User: The target is a PPOX class probable F420-dependent enzyme: MTRQQAIDFLLTGTRTGKLATASPSGAPHVAPVWFTVDGDDIVFTTGGGSLKGRHLTANPRAMLTVDSEEFPFAFVSVRGEVVVEESPDDLLAWNIRLAERYVPAGQAEDYGRRNSGPGILLCRLRIDRLVGSADIAI

The starting binder is a nanobody: EVQLVESGGGLVQPGRSLTLSCAASGSIFDFIDLGWYRQAPGKQRELVAAIFDDEPYYADSVKGRFTISRDNAKNSIYLQMNSLRPEDTALYYCARFPEDPPGGPYWGQGTQVTVSS

Backbone model:
């Protein structure tokens, strides 16, 4: 895959990103996130009190992977460091934009507000390494 | 829906102890991310302690004084608060963090802790 093909794959449909984080001592965690791409960043939000939020606050190293469920399968993985901002002024706007990707038409503002409670982090995973492969099973 | 009900708050003198409890209406499991937040008057809500599996987390301001625990058989989490200080005065919230991408935590209604002479 080219870089542009990989970005297009990440943005196709409603696939969630499987975000891998770790404690400072290396204890792993993986969880799905809603995400979009903004320039060279994967953008997502999470609660700062969640395990992934606590990991990212203490250890900015992360990976995100997305795969296809259809034969002959494909995936993209992104590795980088995450920059976090707690409750920035544009948090609601970002959460509405994220919801527009994943929820039925007309519901994005309600989900954006729901996701913008106290202690929510705006996160940017810098795309330091990007790998992608298509037609894996053939 | 998950409901969370906090109890155990009250008025205590500095240096004393309290135990907060949070009962969940749904089942809780080791891989459910649960925690305690607090909000002092005029301040933003802040994370106090959290637990996922057997991995506890504590804010620096409470480390060594507070202990979080979980009892899955009772669908409950606890916060043991020792050596209480006036700056621990706050409304304490139990929280559950969804693993699915949409949303911040589910909150309880809160229980008041007041530490005063």
């Amino acid at each position: 895959m080219t870089r542009q093909q990989a970005i297009d794959f990440l943005l196709t449909g409603t696939r969630t990103g499987k975000l891998a984080t770790a404690s400072p001592s290396g204890a792993p965690h993986v969880a799905p996130v809603w995400f979009t791409v903004d320039g060279d960043d994967i953008v997502f939000t999470t609660g700062g009190g969640s395990l992934k939020g606590r990991h990212l606050t203490a250890n900015p190293r992360a990976m995100l992977t997305v795969d296809s469920e259809e034969f002959p399968f494909a995936f993209v993985s992104v590795r980088g460091e995450v920059v976090v901002e707690e409750s920035p002024d544009d948090l609601l706007a970002w959460n509405i934009r994220l919801a527009e990707r994943y929820v039925p038409a007309g519901q994005a503002e309600d989900y954006g507000r729901r996701n913008s409670g106290p202690g929510i982090l705006l996160c940017r995973l810098r795309i330091d390494r990007l790998v992608g492969s298509a037609d894996i099973a053939i | 829906e998950v409901q969370l009900v906090e109890s155990g708050g009250g008025l205590v003198q500095p240096g004393r102890s309290l135990t907060l409890s949070c009962a969940a209406s749904g089942s809780i499991f080791d891989f459910i991310d649960l925690g305690w937040y607090r909000q002092a008057p005029g301040k933003q809500r802040e994370l106090v302690a959290a637990i996922f599996d057997d991995e506890p987390y504590y804010a620096d301001s409470v480390k060594g004084r507070f202990t979080i625990s979980r009892d899955n058989a009772k669908n409950s989490i606890y916060l043991q608060m020792n050596s209480l200080r006036p700056e621990d005065t706050a409304l304490y919230y139990c929280a559950r963090f969804p693993e699915d991408p949409p949303g911040g935590p589910y909150w309880g209604q809160g229980t008041q802790v007041t530490v005063s002479s």

Where do they meet?

Advisor: With each chain numbered sequentially, the binder's framework, CDR1 and CDR2 gather around target G49, S50, L51 and R54, while CDR3 reaches target P32, V33 and W34. All structures and outcomes here are computed, not measured, and real binding may differ.

User: Binder F52 rests against target H29 and L51, and binder P101 against target P32, V33 and W34. By your estimate, does F52Q with P101L strengthen, weaken or preserve binding?

Advisor: Weakens, by this estimate. Q52 hydrogen-bonds to target L51's backbone but leaves H29, and L101 trades the proline's contacts for target T16. Either loss of packing could be responsible.

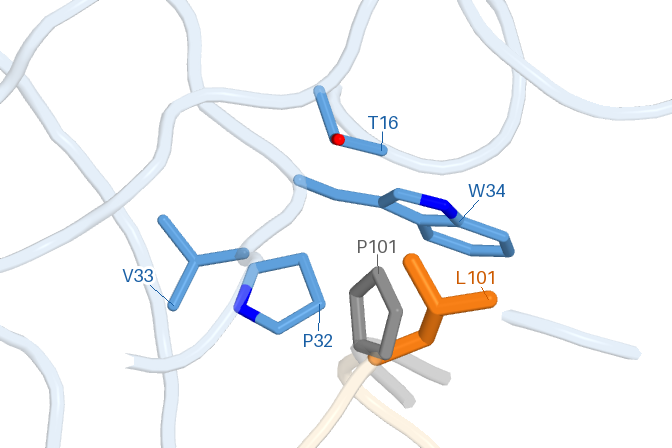
P101L beside target T16, P32, V33 and W34, with the old side chain gray, the new orange and target residues blue. Here and below, any dashes link polar atoms that lie close in one sampled model; the discussion ignores those that don't recur across predictions.

User: Binder Y57 lies against target R54. Is Y57Q, with P101W replacing that same proline, predicted to bind more strongly?

Advisor: No, it appears to bind far more weakly. The binder cannot be placed reliably, so no contacts explain why.

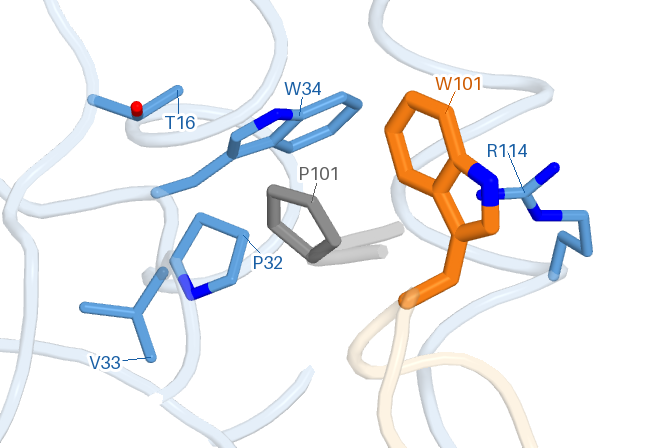
P101W beside target T16, P32, V33, W34 and R114.

User: Binder D33 touches target S50 and L51, hydrogen-bonds to L51's backbone and forms a salt bridge with R54. Is D33E with Y57T, altering another R54 partner, predicted to be the better binder?

Advisor: No, predicted far worse. The binding geometry is again uncertain, and neither substitution can be singled out.

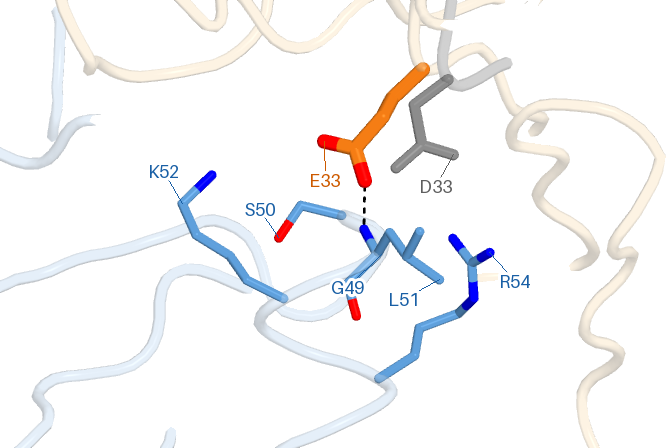
D33E beside target G49, S50, L51, K52 and R54.

User: Binder F97 covers target G49 and S50. What is your estimate for F97E?

Advisor: It weakens binding, by this estimate. E97 keeps both neighbors, but binder D33 and F52 lose their packing against target S50 and H29, respectively. An aromatic face probably suits this stretch better than a carboxylate, which is costly to shield from water.

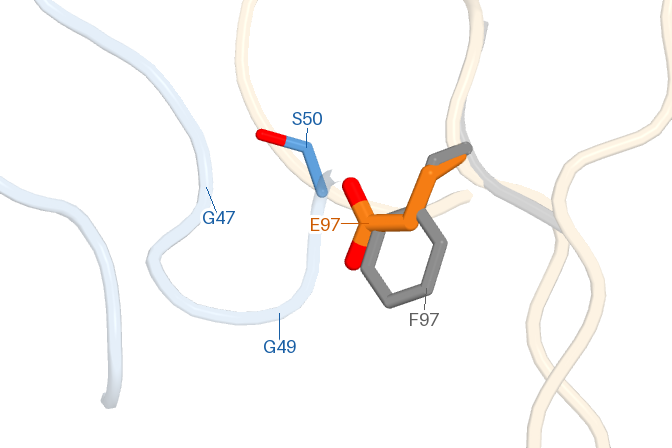
F97E beside target G47, G49 and S50.

User: Binder D100 only grazes target P32. Is D100G, with D33S at the salt bridge to target R54, predicted to bind more strongly?

Advisor: Yes, it appears to, and both substitutions enter the running best. S33 loses the salt bridge but still touches target S50 and bonds to L51's backbone. Binder E99 gains contacts with target H29, S50 and the L51 backbone. A smaller neighbor or a more flexible loop may let E99 settle in, though the trial cannot separate the two.

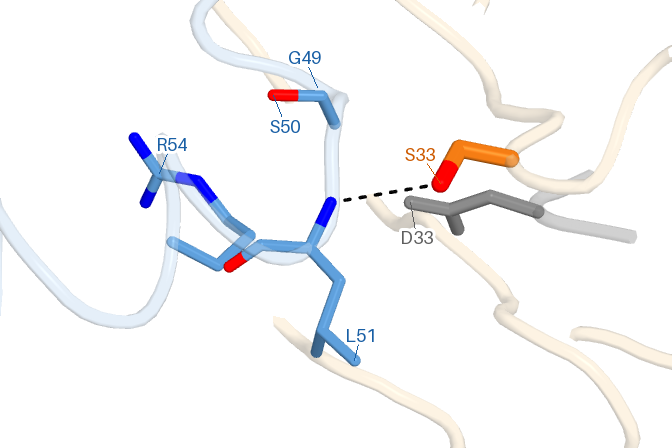
D33S beside target G49, S50, L51 and R54.

User: Binder E99 now hydrogen-bonds to target H29 and the L51 and K52 backbones, and pairs with K52's charge. Binder Y106 skims target R114. Is E99F with Y106H predicted to be better?

Advisor: No, predicted worse. F99 meets target H29, A31 and P32 and keeps its backbone bond to K52, while H106 finds no stable partner. Ring packing probably cannot replace the carboxylate's polar bonds.

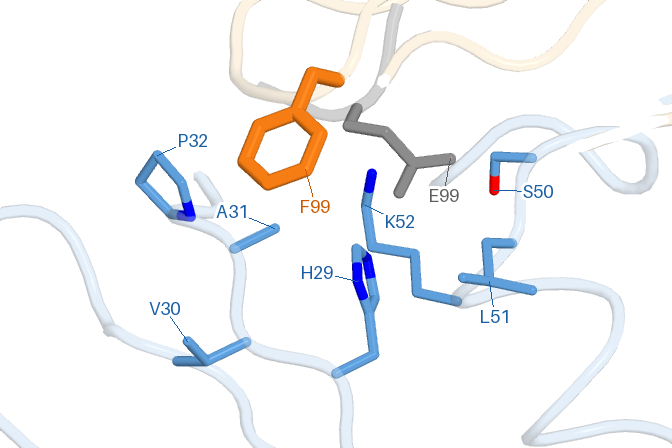
E99F beside target H29, A31, P32, S50, L51 and K52.

User: What do you estimate for F52S, at the contact with target H29 and L51, combined with Y106F near target R114?

Advisor: Binding is preserved, by this estimate, and neither is kept. S52 only brushes target L51 and R54, and F106 makes no lasting contact. The contacts do not explain why losing the ring at 52 costs so little.

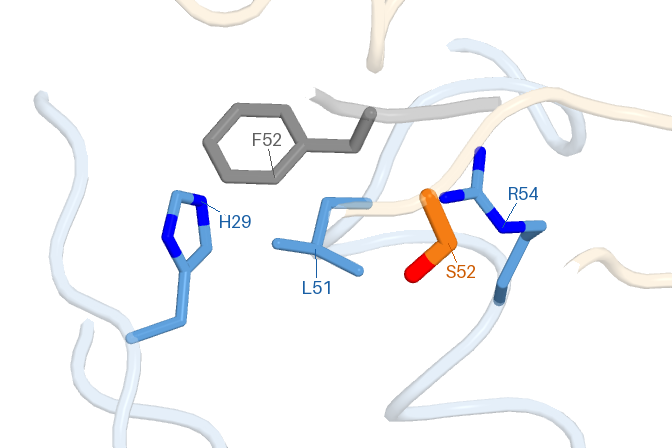
F52S beside target H29, L51 and R54.

User: Binder E55 hardly reaches target L51 and H55. Is E55D predicted to bind more strongly?

Advisor: No, it appears comparable, so the running best stands. D55 just grazes target R54, suggesting that either acid is peripheral.

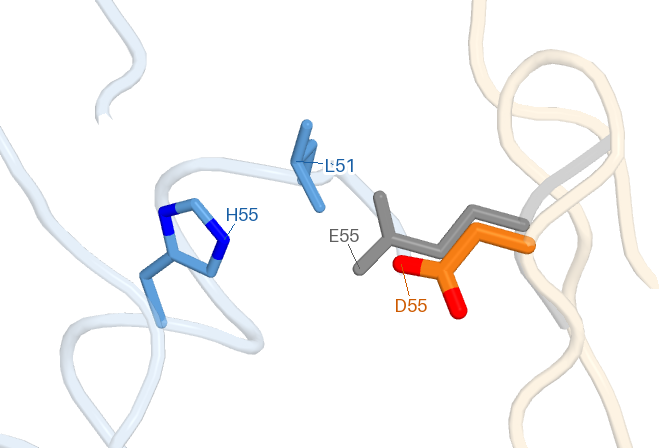
E55D beside target L51 and H55.

User: Is E55Y at that edge, with P101A at the target's P32 to W34 patch, predicted to be better?

Advisor: No, predicted worse. Neither new residue holds a contact, and binder P102 separates from target Y111. Lost proline packing is a plausible cause, although Y55 may contribute.

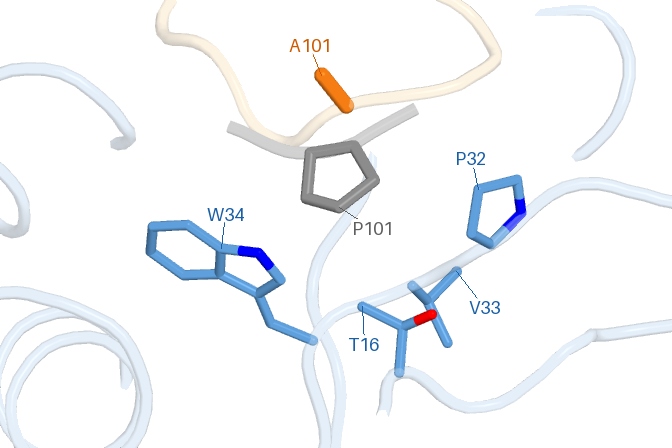
P101A beside target T16, P32, V33 and W34.

User: Binder S33 touches target S50 and bonds to L51's backbone. Does S33R strengthen, weaken or preserve predicted binding?

Advisor: Weakens, by this estimate. R33 has no steady partner, though binder F52 gains contact with target R54. Arginine may be too long here, or repelled by the nearby positive charges.

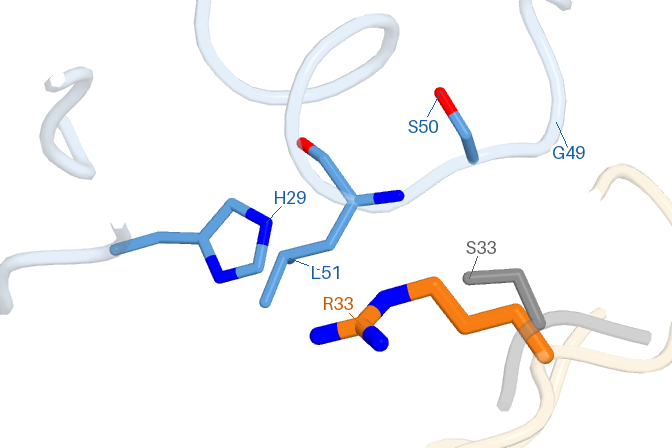
S33R beside target H29, G49, S50 and L51.

User: Is Y57L, replacing the ring against target R54, predicted to bind more strongly?

Advisor: No, it appears to bind more weakly. L57 still meets R54, but binder Y37 loses its hydrogen bond to target G49's backbone. A flat ring against the arginine may help orient the binder.

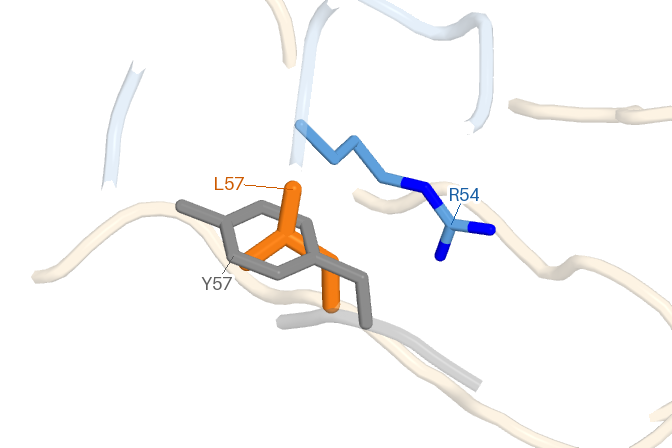
Y57L beside target R54.

User: Is E99V alone, in the polar network with target H29, L51 and K52, predicted to be better?

Advisor: No, predicted worse. V99 touches target A31 and retains its backbone bond to K52, but the side-chain hydrogen bonds and salt bridge vanish. Together with the phenylalanine trial, this suggests that the carboxylate matters.

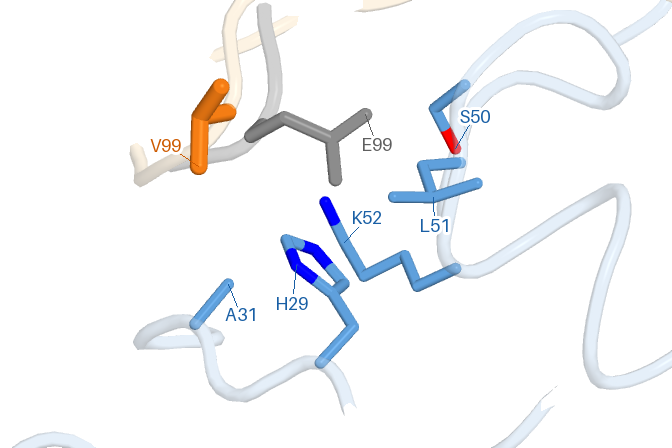
E99V beside target H29, A31, S50, L51 and K52.

User: What do you estimate for S33V, at target S50 and L51, with P101L, at target P32 to W34?

Advisor: Binding weakens greatly, by this estimate. V33 touches target G49 to L51 without the hydrogen bond. L101 keeps the proline's partners and adds target T16, but binder P102 loses target Y111. Added bulk or lost loop rigidity may outweigh the extra contact.

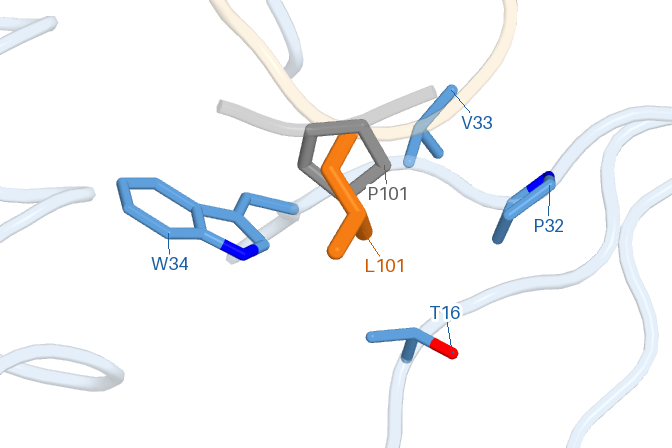
P101L beside target T16, P32, V33 and W34.

User: Binder G103 lightly brushes target N115, and binder F52 still meets target H29 and L51. Is F52Y with G103D predicted to bind more strongly?

Advisor: Yes, it appears to, and both join the running best. Y52 keeps the ring's contacts, while D103 lies against target T46 and forms a salt bridge with K52. That lysine's hydrogen bond to the binder backbone shifts from E99 to P98. The new charge pair may explain the gain, but neither substitution is tested alone.

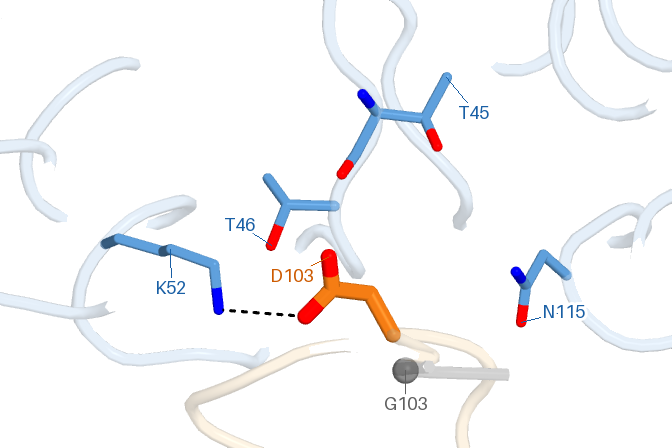
G103D beside target T45, T46, K52 and N115.

User: Binder P105 leans on target I120. Is P105I predicted to be the better binder?

Advisor: Yes, predicted far better, and it is carried forward. I105 spans target G47, G119 and I120, and binder D103 gains a hydrogen bond to target T46. Binder S33 loses its contacts, and P98 its bond to target K52. The branched hydrophobic side chain probably fills space beside the two glycines, outweighing those losses.

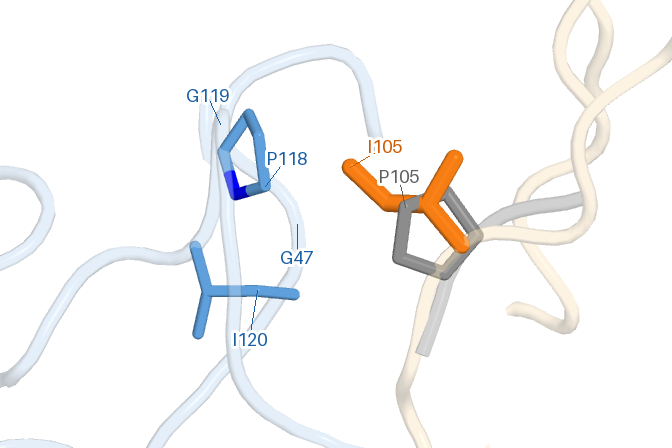
P105I beside target G47, P118, G119 and I120.

User: Binder D103 now holds target T46 and K52, and binder P101 still covers target P32 to W34. Does P101W with D103T strengthen, weaken or preserve predicted binding?

Advisor: Weakens it greatly, by this estimate. T103 hydrogen-bonds to target T45 and N115 but gives up the salt bridge. W101 gains target T16 and loses V33, while binder P102 and Y37 lose target W34 and G49, respectively. Both the missing charge and a bulkier loop tip could contribute.

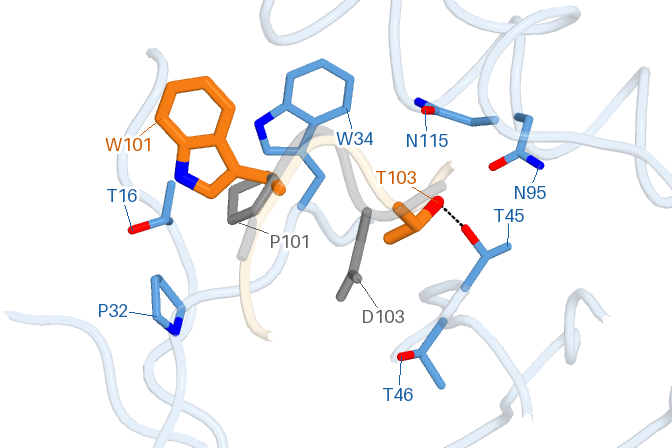
D103T and P101W beside target T16, P32, W34, T45, T46 and N115.

User: Which design is best overall?

Advisor: The one carrying D33S, F52Y, D100G, G103D and P105I, predicted to bind far better than the start, with a confidently modelled interface: EVQLVESGGGLVQPGRSLTLSCAASGSIFDFISLGWYRQAPGKQRELVAAIYDDEPYYADSVKGRFTISRDNAKNSIYLQMNSLRPEDTALYYCARFPEGPPDGIYWGQGTQVTVSS

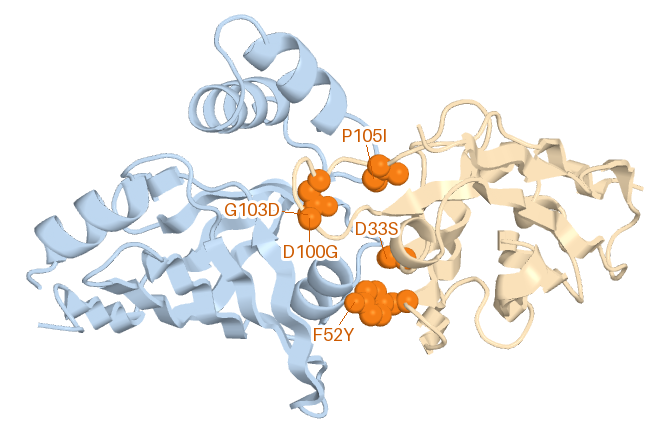
The final complex, with the target pale blue, the binder pale orange and side chains that differ from the start as orange spheres.

User: What does this target want from a binder?

Advisor: The predictions favor an interface led by CDR3: a branched hydrophobic residue at binder 105 against target G47, G119 and I120, acids at binder 99 and 103 sharing target K52, and prolines at binder 101 and 102 against target W34. They also favor aromatic rings at binder 97, over target G49 and S50, and at binder 57, against target R54. Small, polar serine suits binder 33, while 52 appears more tolerant.

They disfavor hydrophobic replacements at 99, glutamate at 97 and arginine at 33. Every variant replacing P101 is also predicted worse, though each carries a second substitution, so keeping that proline is the cautious choice.